The target is a DUF503 domain-containing protein from the Terrabacteria group.

Target sequence: MRGMVIGVSTATLRIAGARSLKDKRRVLKSVLTRLHNRFNVAAAEVGRHDSHQEAEVGIACVSTAGSHADQVLAAVMGFLEAEGEIELVDYHTELL

Starting binder: SKWKKIRLAFLVLALAQLEKNGEASESDIKELVKKIFKSSKSKFSEEEYEKIKKEAKKNGISEESIKLLIKFLKEYNKQ

All the structures and binding effects described here are computed predictions, not laboratory measurements.

The first round pairs Q17F with L32K, and the design comes out far behind in the prediction. In the starting binder, Q17 on the first helix lies against the target's N40 and V41, while L32 on the second covers the target's M4 and I6. The variant cannot be placed reliably. A rigid ring may fit poorly where the polar glutamine sat, and lysine is a poor substitute in a greasy contact, but the two effects cannot be separated. The starting design remains the template, the best design so far, on which each round builds.

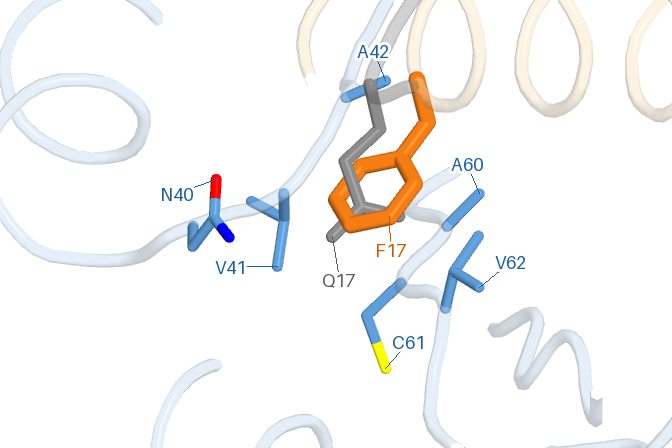
Q17F near the target's N40, V41 and V62, with the old side chain in gray, the new one in orange and target residues in blue. These views use one predicted model apiece and draw its polar contacts as dashes; the text counts only contacts that most of the models share.

A14F is predicted to bind much more weakly. A14, on the binder's first helix, only grazes the target's I6, A60 and V62, and with phenylalanine there no convincing complex forms. Such light contact can look like room to grow, but the gap is probably too shallow for a ring.

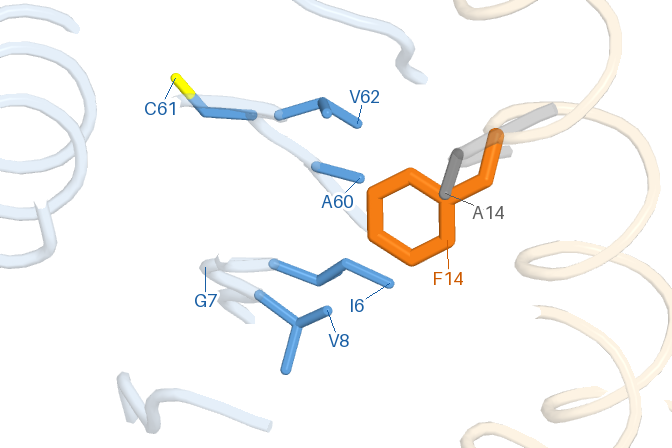
A14F beside the target's I6, A60 and V62.

F10M leaves predicted binding about level. The binder's F10 spreads across target strand residues V8, S9, T10 and G58, and methionine keeps V8 and G58. On the second helix, binder K35 and I36 shift from the target's I6 toward its L96. A flexible hydrophobic side chain seems to serve as well as the ring, and the template is unchanged.

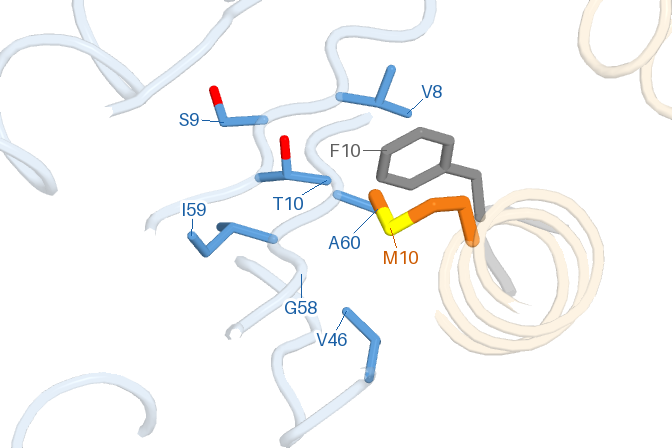
F10M over the target's V8, S9, T10 and G58.

K20T with K35W gives a large predicted loss. Binder K20 has no consistent partner, whereas K35 hydrogen-bonds to the backbone of the target's M4 and rests against M4 and I6. The variant has no dependable placement. Trading that slender, charged side chain for a bulky indole is the more obvious suspect, though neither edit is tested alone.

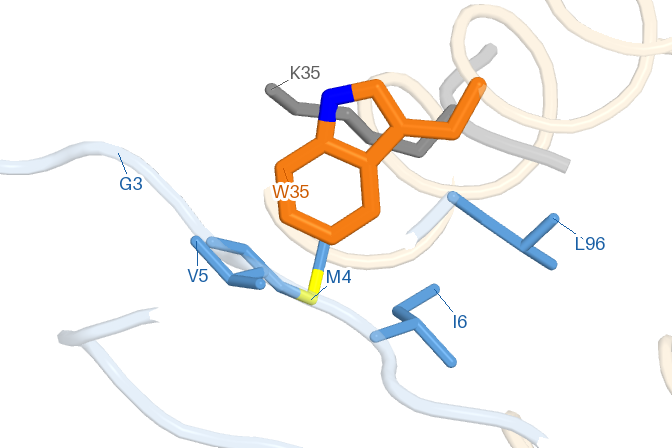
K35W near the target's M4, I6 and L96.

K20R is predicted to improve binding. Where lysine made no lasting contact, arginine reaches from the first helix to hydrogen-bond with the backbone of the target's V41. Its longer reach and broad array of hydrogen-bond donors plausibly make a backbone carbonyl easier to engage. This design becomes the template.

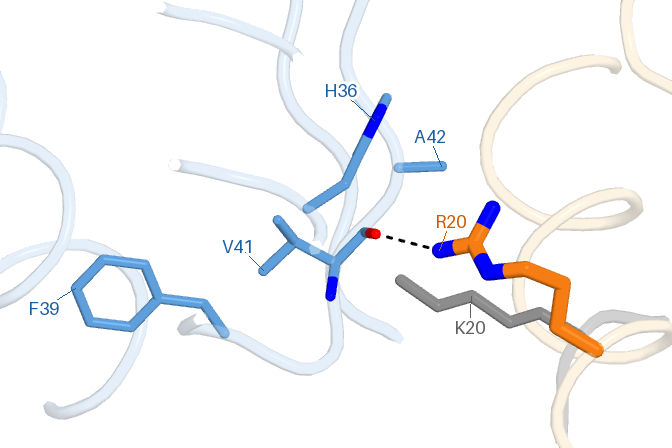
K20R near the target's H36, F39, V41 and A42.

With L13E, the design falls far behind in the prediction. Binder L13 sits on the target's A42, A43 and G58, small residues that offer a low, nonpolar surface. Glutamate would put a charge there with nothing to compensate for shedding its water, which may be why no reliable binding mode emerges.

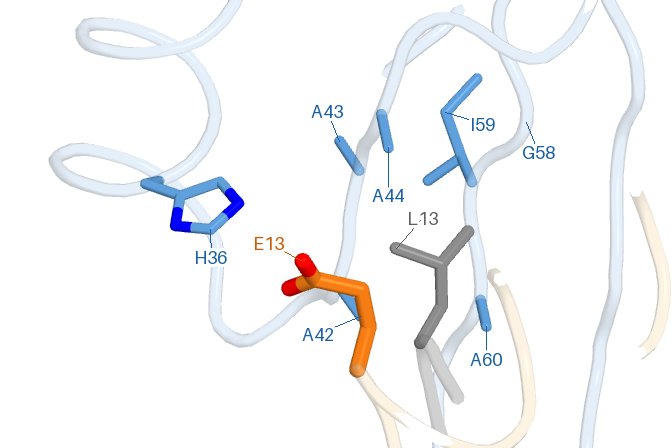
L13E above the target's A42, A43 and G58.

F10L and D28N together bring a predicted gain. Leucine at binder position 10 keeps the target's V8 and T10 but lets go of S9. On the second helix, D28 had formed a salt bridge with the target's R2, while N28 merely brushes M4. Elsewhere, binder Q17 exchanges a backbone hydrogen bond to V62 for one to A42, L18 picks up the target's I6, and binder E31 and L32 leave M4. Since neither edited residue adds a strong contact, the benefit may come from a reseating of the first helix. Neither edit can be credited alone, and both enter the template.

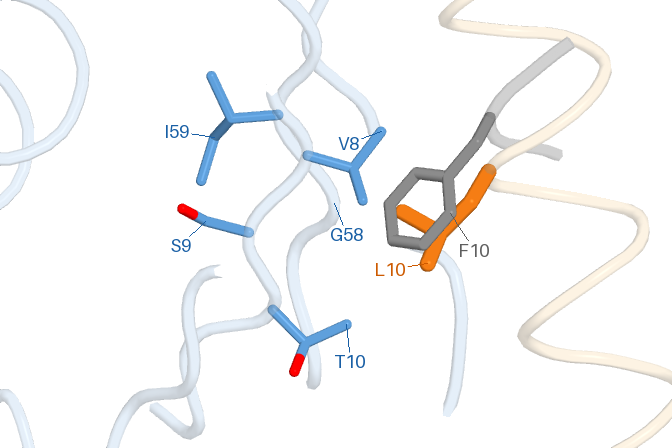
F10L against the target's V8, S9 and T10.

S39A is predicted to impair binding. S39, in a binder loop, has no regular contact with the target, and alanine only skims the target's L96. The larger changes are remote: binder K2 and W3 engage the target around H92, E94 and L96, while R7 loses its salt bridge to E94, L10 loses the target's T10 and L18 loses its I6. The serine may help shape the loop, although the contacts do not show how the disturbance spreads.

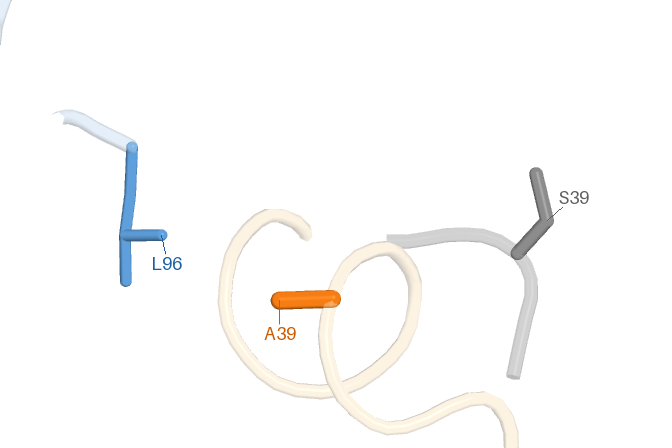
S39A near the target's L96, with the old binder laid onto the new pose.

Combining I6T with E31V makes no appreciable difference to the prediction. The binder's I6 lightly contacts the target's T10, V46 and E56, and threonine stays similarly close to T10 and E56. Valine at binder position 31 finds the target's M1, where glutamate had no settled partner. Both positions look peripheral, and neither edit is kept.

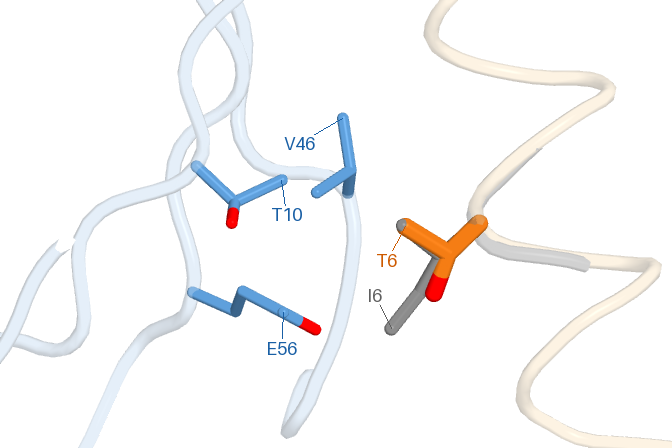
I6T beside the target's T10, V46 and E56.

R7L produces a large predicted loss. R7, on the binder's first helix, forms a salt bridge with the target's E94, and leucine, shorter and uncharged, finds nothing to replace it. Farther along, binder Q17 loses its hydrogen bond to the N40 backbone, and the contacts around the target's M4 and I6 rearrange. The charge pair probably helps hold the whole helix in register.

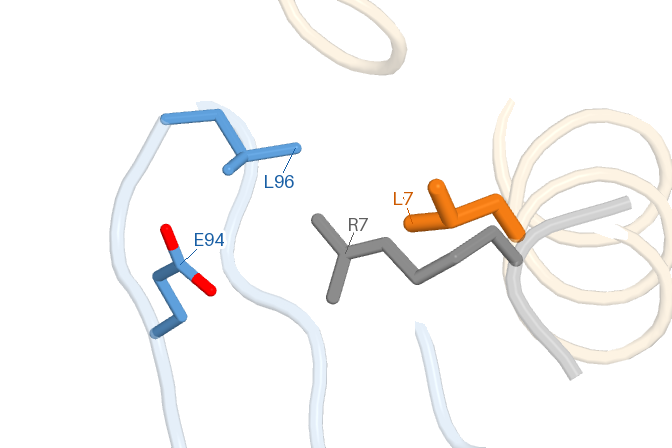
R7L near the target's E94 and L96.

E31V on its own comes out even with the template in the prediction. The binder's valine again meets the target's M1, but a contact with what is probably a mobile chain end seems to be worth little. The result also suggests that I6T was close to neutral in the earlier pair.

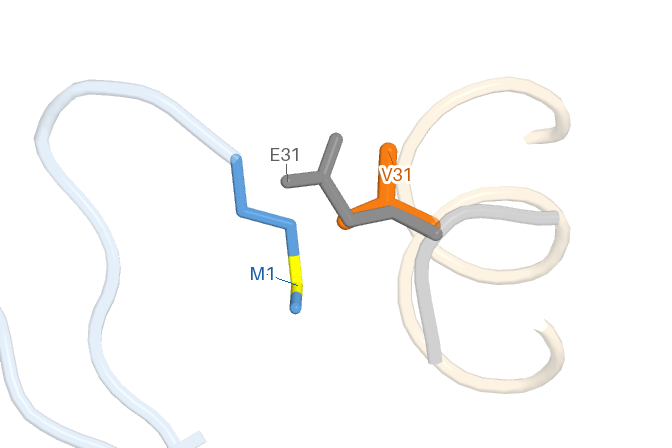
E31V next to the target's M1.

The R7H and N28I variant is predicted to bind far more weakly. Histidine at binder position 7, short and mostly neutral, does not sustain the salt bridge to the target's E94. Isoleucine at 28 grazes the target's M4 much as asparagine did, and binder Q17 no longer leans on A42. The resemblance to R7L points toward the missing arginine, though N28I may contribute.

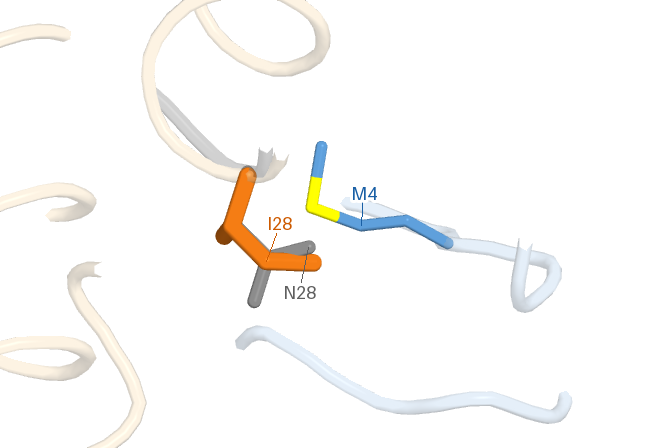
N28I near the target's M4, with the old binder laid onto the new pose.

L13Y is predicted to impair binding severely. The binder's leucine fits against the target's A42, A43 and G58, but with tyrosine the complex becomes uncertain. The longer, rigid side chain and its hydroxyl probably cannot be accommodated between helix and sheet.

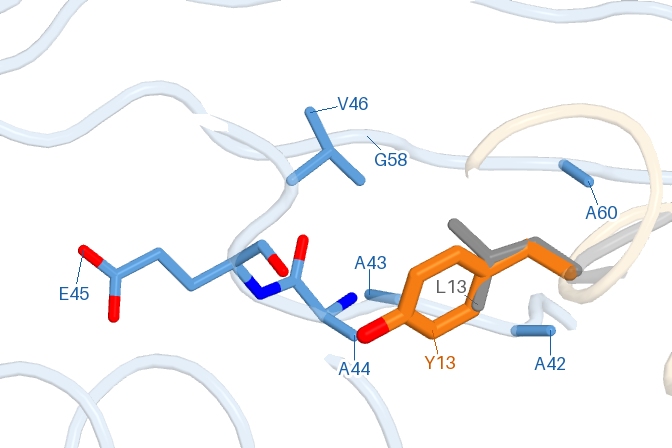
L13Y near the target's A42, A43 and G58, with the variant laid onto the earlier design's pose.

L13S with E23V also lands far behind in the prediction. Serine is too small and polar to cover A42, A43 and G58 as leucine does, and the second edit alters a binder loop residue that rested on the target's M4. No trustworthy pose results. The blame cannot be divided, but charged, aromatic and small replacements for L13 have now all accompanied large predicted losses.

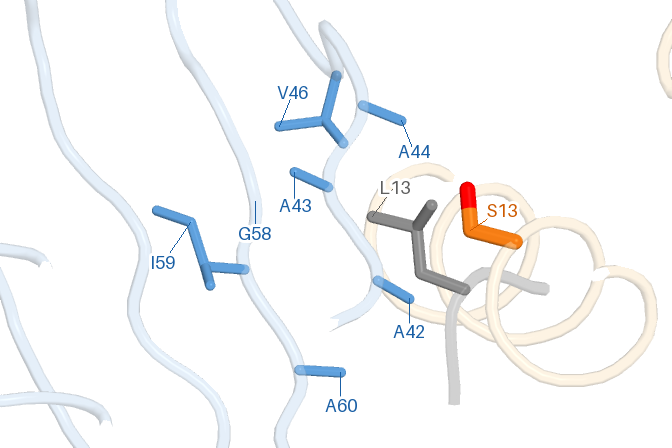
L13S over the target's A42, A43 and G58.

A9D with L13Y is another large predicted loss. Binder A9 normally nestles against the target's V46, a poor neighbor for a carboxylate. The binder now adopts a different pose, with D9 just reaching the target's A42 and Y13 displaced onto N40 and V62. Aspartate does not rescue the tyrosine, and since L13Y alone already does heavy damage, its own cost is unclear.

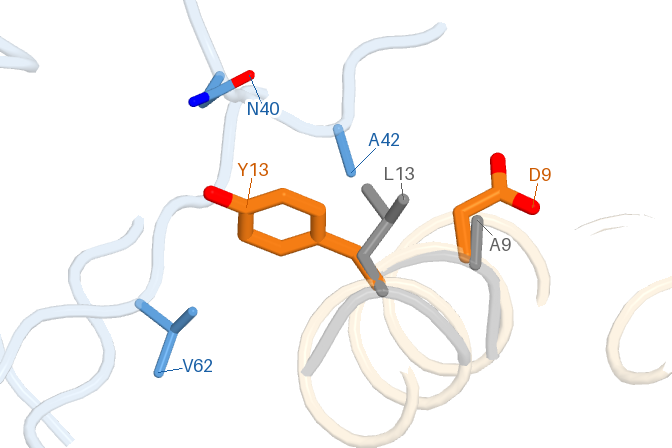
L13Y and A9D near the target's N40, A42 and V62, with the old binder laid onto the new pose.

K2F has essentially no predicted effect. Neither side chain at the start of the binder's first helix holds a contact with the target, although binder I6 settles more closely on the target's V46. The ring apparently has nothing to bury itself against, and the edit is not kept.

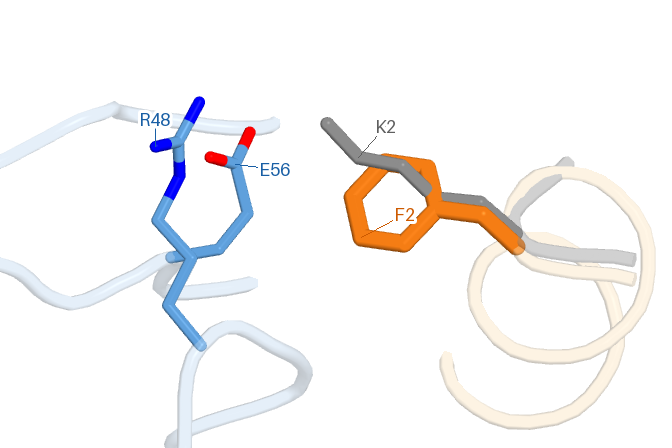
K2F with the target's R48 and E56.

The best design overall carries F10L, K20R and D28N, and it comes out far ahead of the starting binder in the prediction, with a confidently modelled interface.

Final binder: SKWKKIRLALLVLALAQLERNGEASESNIKELVKKIFKSSKSKFSEEEYEKIKKEAKKNGISEESIKLLIKFLKEYNKQ

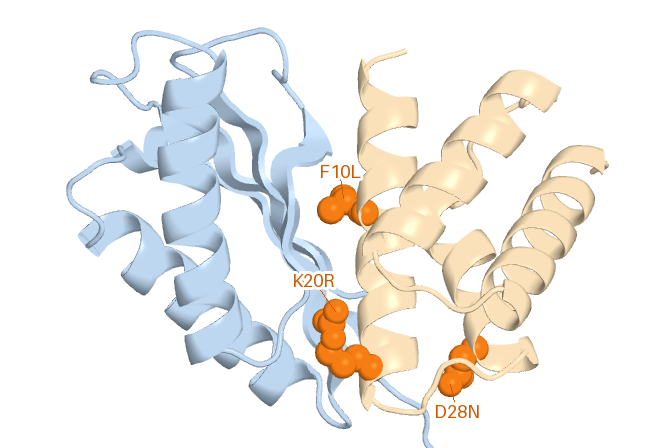
The whole final complex, with the target in pale blue, the binder in pale orange and the side chains that differ from the start as orange spheres.

The predictions favor a helix laid closely on the target's sheet, with modestly sized nonpolar side chains in the middle. These are binder A9 against V46, L10 against V8 and T10, L13 on A42, A43 and G58, and L18 against I6 and V62, with a small residue at 14. Position 13 appears to need leucine's size and shape, whereas position 10 accepts several hydrophobic side chains.

Around this core, the predictions favor polar anchors. Binder R7 pairs with the target's E94, as does K38. Binder Q17 hydrogen-bonds to N40 and the A42 backbone, N21 also bonds to N40, and K35 and I36 hold the target's L96. Arginine is preferred to lysine at binder position 20, although its bond to V41 is not among the final design's steady contacts, and serine is preferred to alanine at 39. The changes to avoid are aromatic bulk at 13 or 14, charge at 13 and loss of the arginine at 7, while extra hydrophobicity at peripheral positions 2 and 31 brings no predicted benefit.